Student: A tyrosine stands out at this site, on a helix beside an asparagine-rich loop. The protein is RNase P subunit p30 from a Candidatus Woesearchaeota archaeon, and the binder is an 80-residue minibinder.

Target: MACDIVLMNKDKEIEDFARKLGFTKVFFKEDIKSLKILQTENYSEKRKVIERKQIKILLNPHLLSVKDSLHYRRSGLDHILCNVMHKNNVAMAFTLNSLNNYIEIGRLMQNILLCRKYKVKVLFFSFAENVYGLKSKSDIESLLQVLGMTPGESKNALEFNSFIN

Starting binder: SAKEIFERIKRGVESSDDKEALYQEFQEELERLQKNAKSDSDSKFYALLEALLKSFLREGDITKEQAIDRIERAYRIFFS

Structure prediction before any mutation:
């Protein structure tokens, strides 16, 4: 039962087209507020809201304006944050428009491995702004495998309806 | 063209004994192609190829077989 989240107003034609692409459930712009999603670069804010169980989804943590240090890459997650995310059932999610350059993609690939190690759920949303931004389920699952997810992880990343309800 | 660079990179990964030289060969071209890309989709493809080459360069990250498979998948996703 694959799902997607789109940045469009509810529309039956979009639902019907998404079903042809392999998605049985679509969440629309109107639904997003209730999904408890946070995107932030502020580490203290991430810790606080995750520890307090105020969010379900940490969005695009790999999108950082800070440069890597000399000896390691900063990817937006670490083992401490991942442990609390796992404990409190907070997922990491990322979107198609977060894949803009090799630095961001590299950080994301690192976070996918880190989430696997610490058993943090990884989700994908298209966040399509129009019908041309929609992608088929099989194309997305293949893209997720390019990024280093296993076939099982790639399938699970789109099956999040029960997680967010 | 995207097909031309994809095929050159794939052949380079298959045959190269020097991963650093391979990355250096394509880095500037991929960044130029991304900068001049005519669509967001093309831009993402070139960014993804550069990320995959960087991952292949890193010792122990991905194997030659994994790199070739992922490069082929990326091309099919964006240009099939």
């Amino acid at each position: 039962m694959a799902c997607d989240i789109v940045l469009m107003n509810k529309d039956k034609e979009i639902e019907d087209f998404a079903r042809k692409l392999g998605f049985t459930k679509v969440f629309f712009k109107e639904d997003i507020k209730s999904l408890k999603i946070l995107q932030t670069e502020n580490y203290s804010e991430k810790r606080k809201v995750i520890e307090r169980k105020q969010i379900k989804i940490l969005l695009n943590p790999h999108l950082l304006s800070v440069k890597d240090s000399l000896h390691y890459r900063r990817s937006g997650l670490d083992h401490i944050l991942c442990n609390v995310m796992h404990k409190n059932n907070v997922a990491m999610a990322f979107t198609l428009n977060s894949l803009n350059n090799y630095i961001e993609i590299g950080r994301l690939m690192q976070n996918i491995l880190l989430c696997r190690k610490y058993k943090v759920k990884v989700l994908f949303f298209s966040f399509a702004e129009n019908v041309y931004g929609l992608k088929s389920k099989s194309d997305i699952e293949s893209l997720l495998q390019v990024l280093g997810m296993t076939p099982g992880e790639s399938k699970n990343a789109l099956e999040f309806n029960s997680f967010i309800n | 063209s995207a097909k031309e660079i994809f095929e050159r990179i794939k052949r380079g990964v298959e045959s190269s004994d020097d991963k650093e030289a391979l990355y250096q060969e394509f880095q500037e071209e991929l960044e130029r192609l991304q900068k001049n890309a005519k669509s967001d989709s093309d831009s993402k493809f070139y960014a993804l190829l550069e990320a995959l080459l960087k991952s292949f360069l890193r010792e122990g990250d991905i194997t030659k077989e994994q790199a070739i498979d992922r490069i082929e998948r990326a091309y099919r996703i964006f240009f099939s």

Tutor: That is the target's Tyr102, which meets binder helix 3, while helix 4 lies against the target's Ser142, Leu143 and Val146. Every structure and binding effect here is computed, not measured.

Student: How do Ala47Gly, Arg70Ala and Arg73Ala together alter recognition of the target?

Tutor: Predicted recognition worsens greatly. The binder's arginines lose their hydrogen bonds, Arg70 to the target's Val146 backbone and Arg73 to Ser142. Gly47 gives up packing against the target's Asn101, and the pose shifts. No single mutation can be blamed, and the parent stays.

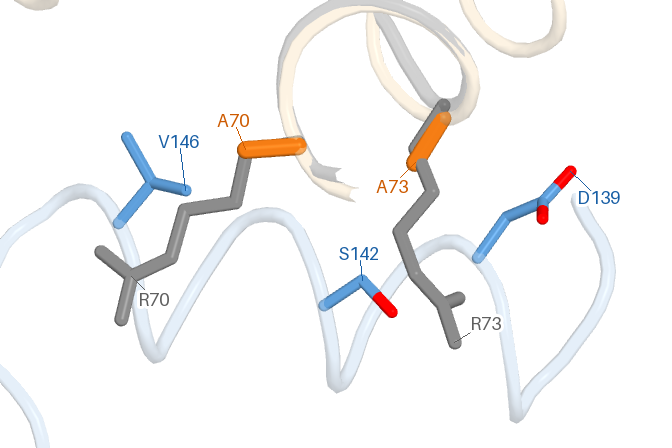
Arg70Ala and Arg73Ala near target Asp139, Ser142 and Val146, with the old binder overlaid on the new pose, old side chains gray, new ones orange and target residues blue. Each close-up shows one of several predicted models, with close polar atoms joined by dashes; the text counts only contacts that most of the models share.

Student: Is Glu50Asp predicted to be the better binder?

Tutor: No, it is predicted worse. Both acids lie against the target's Tyr102 from helix 3. Aspartate is one carbon shorter and may cover the ring less well.

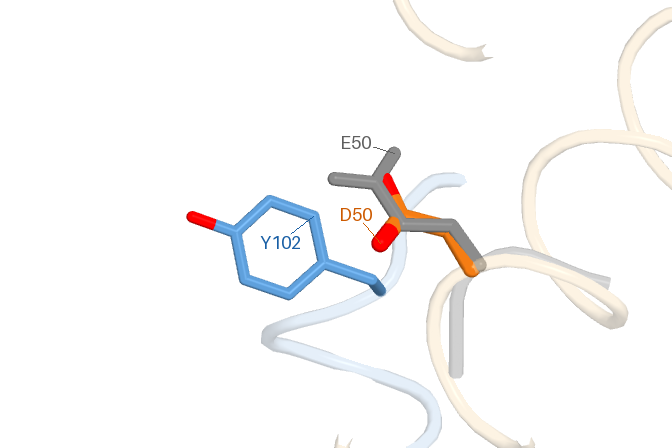
Glu50Asp beside target Tyr102.

Student: With Glu31Asp, would binding get stronger?

Tutor: No, modelled binding stays about the same, so we keep the parent. This helix 2 position only grazes the target's Tyr102 with either acid, so length probably matters little.

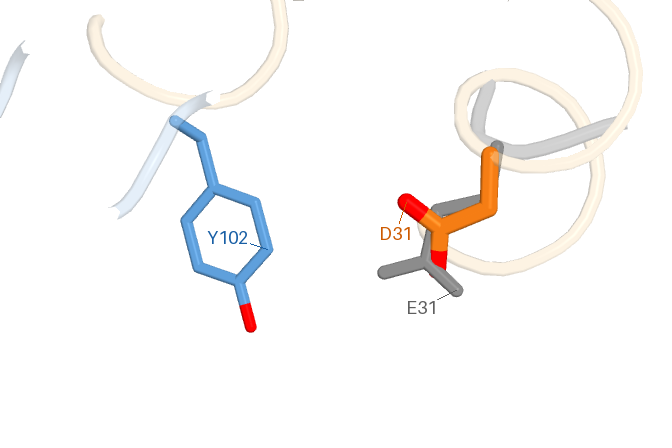
Glu31Asp near target Tyr102.

Student: Would Ala51Val make the complex more or less stable?

Tutor: Much less stable, by prediction. Ala51 in helix 3 nestles against the target's Tyr102 and Ile105. Valine also reaches Met109, but the binder's Arg73 loses its bond to Ser142. I infer that the branched side chain is too bulky for this spot.

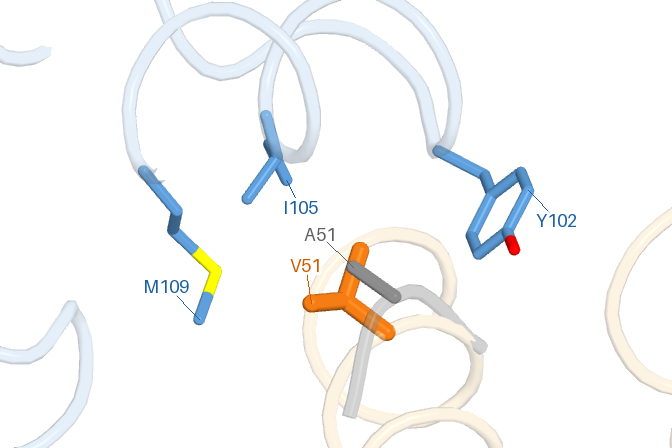
Ala51Val among target Tyr102, Ile105 and Met109.

Student: Rate Glu50Asp, Arg58Leu and Arg70Asn as a combination.

Tutor: Most likely very harmful, the predictions say. Leu58 removes a like-charge encounter with the target's Arg73, but Asn70 loses the backbone bond to the target's Val146 and hardly reaches it. Asp50, still against Tyr102, is unfavorable alone, and the other two may add to that.

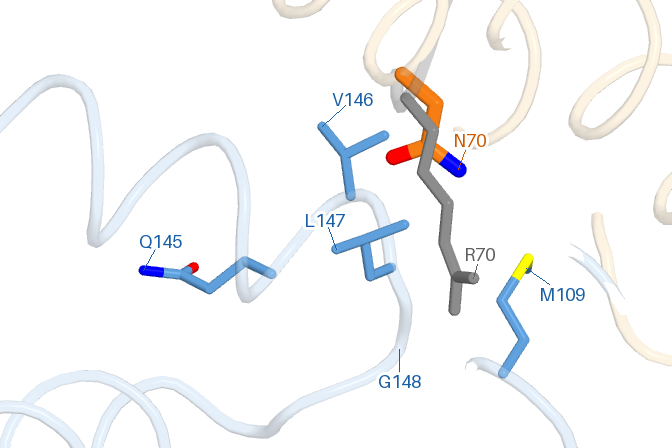
Arg70Asn with target Met109, Gln145, Val146, Leu147 and Gly148.

Student: What is the expected effect of Lys44Gln?

Tutor: It is expected to enhance binding, and this design becomes the parent. In helix 3, lysine rests on the target's Leu96 and Leu99 and hydrogen-bonds to Asn100. Glutamine instead bonds to the Leu96 backbone. A neutral amide may suit these leucine-rich surroundings better than a charge.

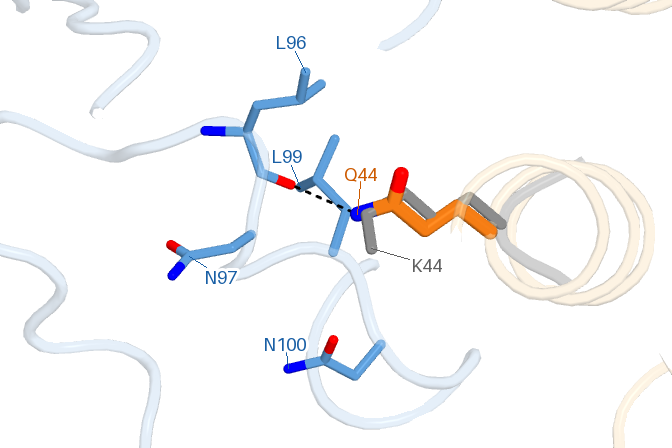
Lys44Gln with target Leu96, Asn97, Leu99 and Asn100.

Student: How does Arg58Asp alter recognition?

Tutor: Predicted recognition is essentially unchanged, so the parent stays. Reversing the charge near the target's Arg73 might seem useful, but the binder's Arg58 has no lasting contact in this parent, and aspartate only skims that arginine.

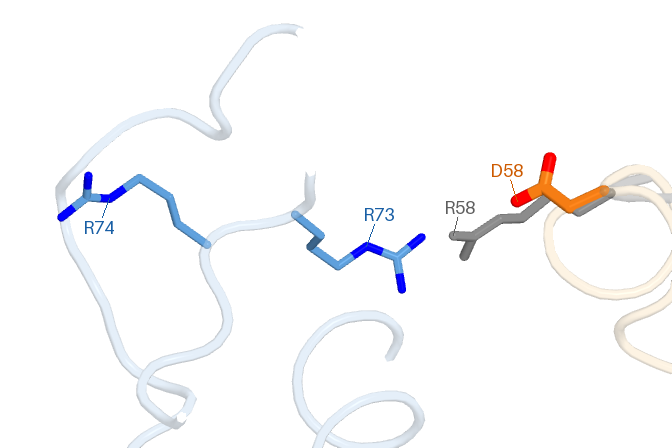
Arg58Asp near the target's Arg73 and Arg74.

Student: Is Ser55Ala predicted to bind better?

Tutor: No, it is predicted comparable and is not kept. Serine in helix 3 just brushes the target's Met109 and alanine makes no regular contact, so the hydroxyl seems dispensable.

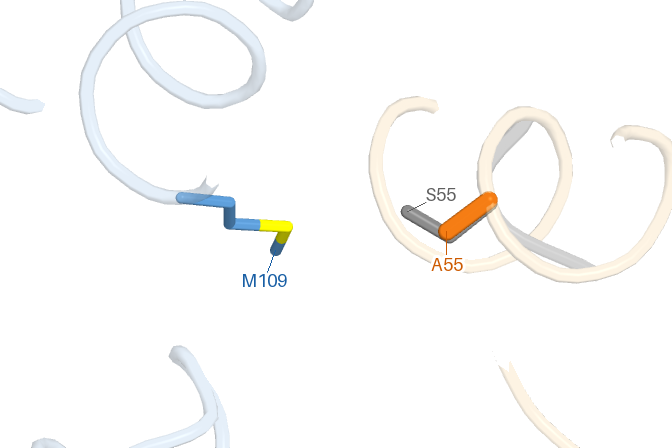
Ser55Ala near target Met109.

Student: If the binder carried Asp40Lys and Ala67Thr, would binding get stronger?

Tutor: Yes, it is computed to strengthen, and both pass into the parent. Unlike aspartate, Lys40 in helix 3 reaches the target's Asn97 and Asn100, though lightly. The binder's Gln44 gains a bond to the Leu99 backbone. Position 67 in helix 4 has no stable contact either way, so lysine is the likelier contributor, but it is not isolated.

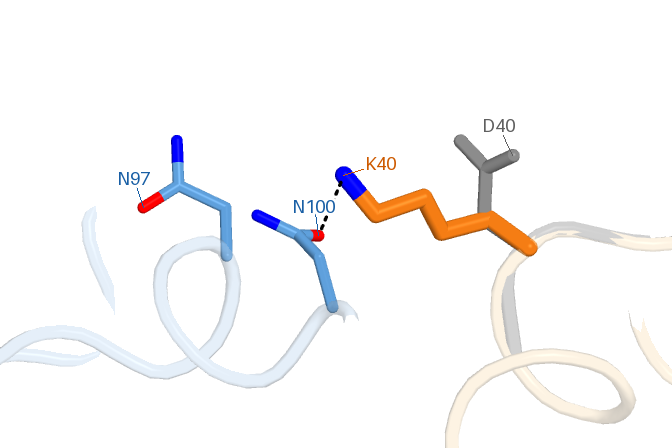
Asp40Lys near target Asn97 and Asn100.

Student: Would Arg73Lys make the complex more or less stable?

Tutor: About equally stable in the model, so arginine stays. Lysine drops the bond to the target's Ser142 but still leans on Val146, suggesting that the long stalk matters more than that bond.

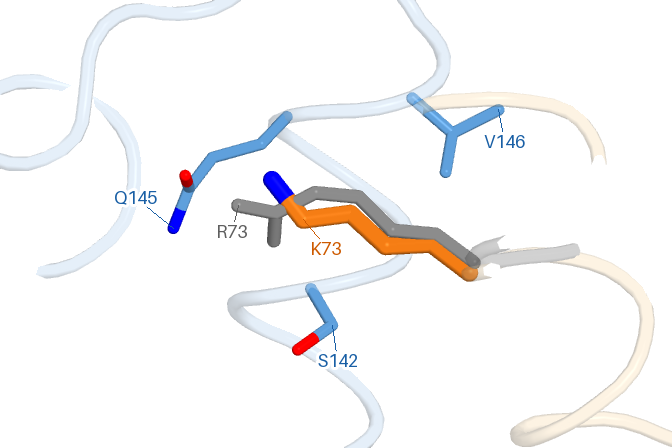
Arg73Lys with target Ser142, Gln145 and Val146.

Student: Rate Lys40Leu.

Tutor: Most likely harmful to predicted binding. Leucine loses the light touch on the target's Asn97 and only grazes Asn100. It cannot hydrogen-bond through its side chain, which may suit these amides poorly.

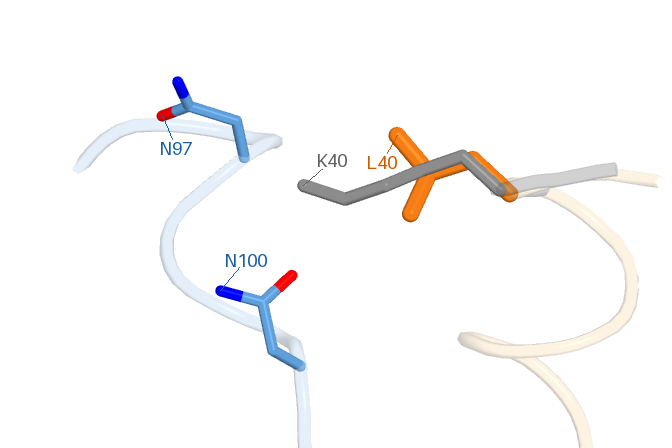
Lys40Leu near target Asn97 and Asn100.

Student: What is expected from Ala47Lys with Glu50Asp?

Tutor: They are expected to diminish binding greatly. Lys47 keeps alanine's contact with the target's Asn101 and adds packing and a backbone bond at Asn100, while Asp50 stays on Tyr102. The drop exceeds that of Glu50Asp alone in an earlier parent, hinting that lysine crowds the loop.

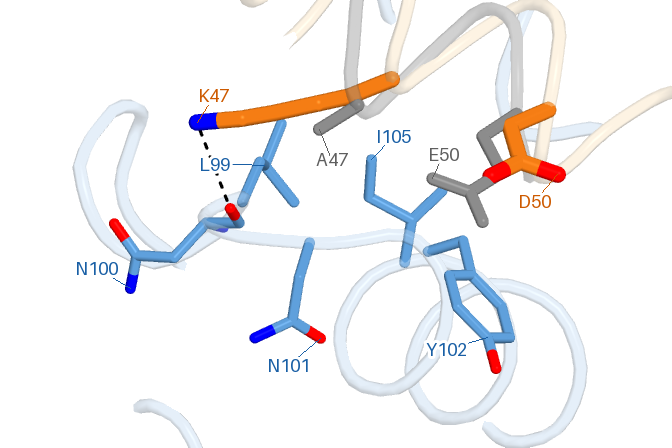
Ala47Lys and Glu50Asp with target Leu99, Asn100, Asn101, Tyr102 and Ile105.

Student: How do Tyr23Phe, Lys40Tyr and Leu48Phe alter recognition?

Tutor: Predicted recognition hardly changes, and none is kept. Position 23 in helix 2 skims the target's Tyr102 either way, and Tyr40 hydrogen-bonds to Asn100. Phe48 extends leucine's packing on Ile105 and Val146 to Leu99, Leu143 and Leu147, but the binder's Arg70 loses its backbone bond. Gains and losses may cancel.

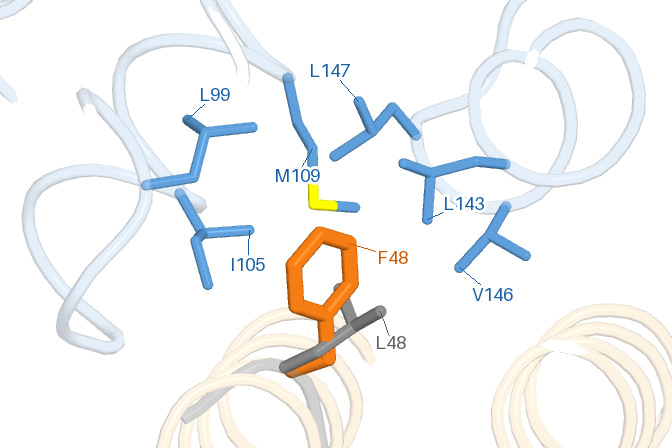
Leu48Phe among target Leu99, Ile105, Met109, Leu143, Val146 and Leu147.

Student: Is the design with Gln34Arg, Arg58Asp and Ala74Val predicted to bind better?

Tutor: Yes, predicted better, and it becomes the parent. Arg34 in helix 2 and Val74 in helix 4 turn glancing contacts into packing, on the target's Asn101 and Val146 respectively. Asp58 has no lasting contact. The binder's Glu31 settles on Tyr102 and its Arg73 bonds to Gln145, while Arg70 loses its backbone bond. Closer packing plausibly helps, though the credit cannot be divided.

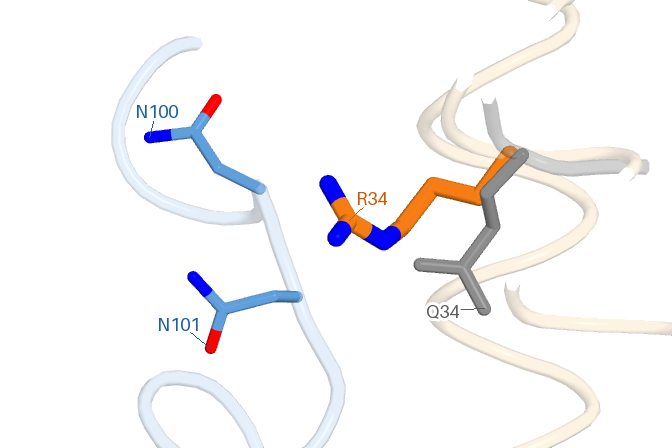
Gln34Arg with target Asn100 and Asn101.

Student: Would Arg73Lys with Ile77Phe strengthen binding?

Tutor: No, modelled binding stays about the same, so the parent stands. Lys73 loses the bond to the target's Gln145 but remains on Val146. Phe77 in helix 4 trades Ser142 for Leu96 while keeping Lys135, Asp139 and Leu143, apparently an even exchange.

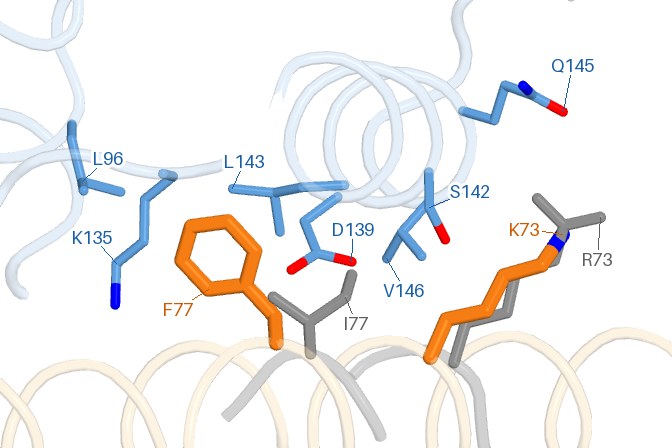
Ile77Phe and Arg73Lys with target Leu96, Lys135, Asp139, Ser142, Leu143, Gln145 and Val146.

Student: Would Ala47Trp make the complex more or less stable?

Tutor: Far less stable, by prediction. Tryptophan keeps the contact with the target's Asn101, adds Asn100 and Tyr102, and bonds to the Asn100 backbone. However, the binder's Glu31, Arg34 and Lys40 lose their contacts with those same residues. The large ring probably pushes its neighbors away.

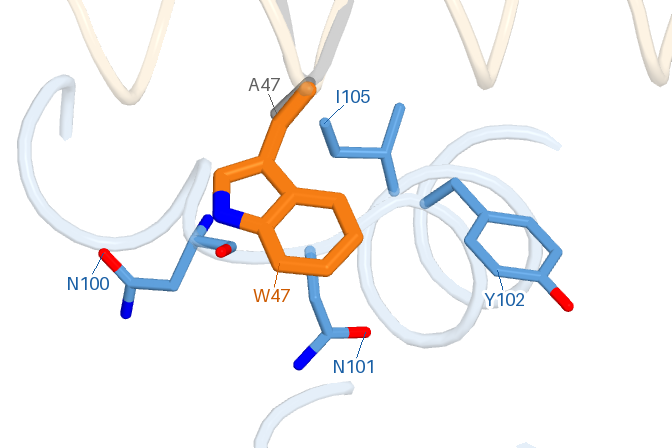
Ala47Trp with target Asn100, Asn101, Tyr102 and Ile105.

Student: Which design is best overall?

Tutor: The one carrying Gln34Arg, Asp40Lys, Lys44Gln, Arg58Asp, Ala67Thr and Ala74Val. It is predicted to bind far better than the start, with a confidently modelled interface.

Final binder: SAKEIFERIKRGVESSDDKEALYQEFQEELERLRKNAKSKSDSQFYALLEALLKSFLDEGDITKEQTIDRIERVYRIFFS

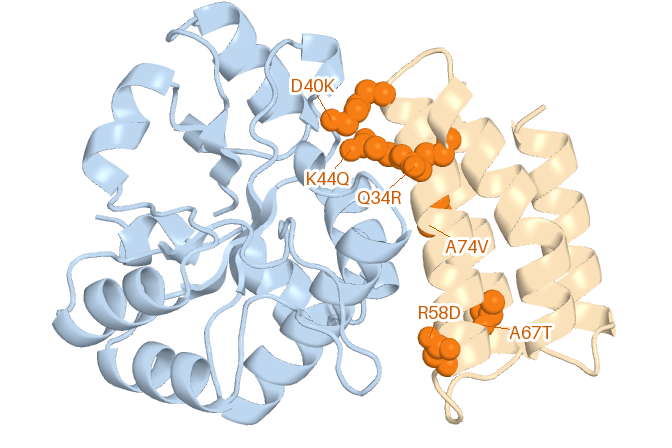
The final complex, with the target pale blue, the binder pale orange and side chains that differ from the start as orange spheres.

Student: So what does this target want from a binder?

Tutor: The predictions favor alanine at binder positions 47 and 51, close against the target's Asn101, Tyr102 and Ile105, and glutamate over aspartate at 50. Along the loop they favor Gln44 bonding to the backbone, a hydrogen-bond donor such as lysine at 40, and possibly Arg34.

The target's hydrophobic patch of Ile105, Leu143 and Val146 is covered by the binder's Leu48, Leu52, Val74 and Ile77, plus the long stalks at 70 and 73, where lysine can replace Arg73. Positions 55 and 58 appear tolerant.

The predictions disfavor bulk at 47 or 51, even when it adds contacts, and leucine at 40. Shortening Arg70 also looks risky, though it appears only alongside other mutations.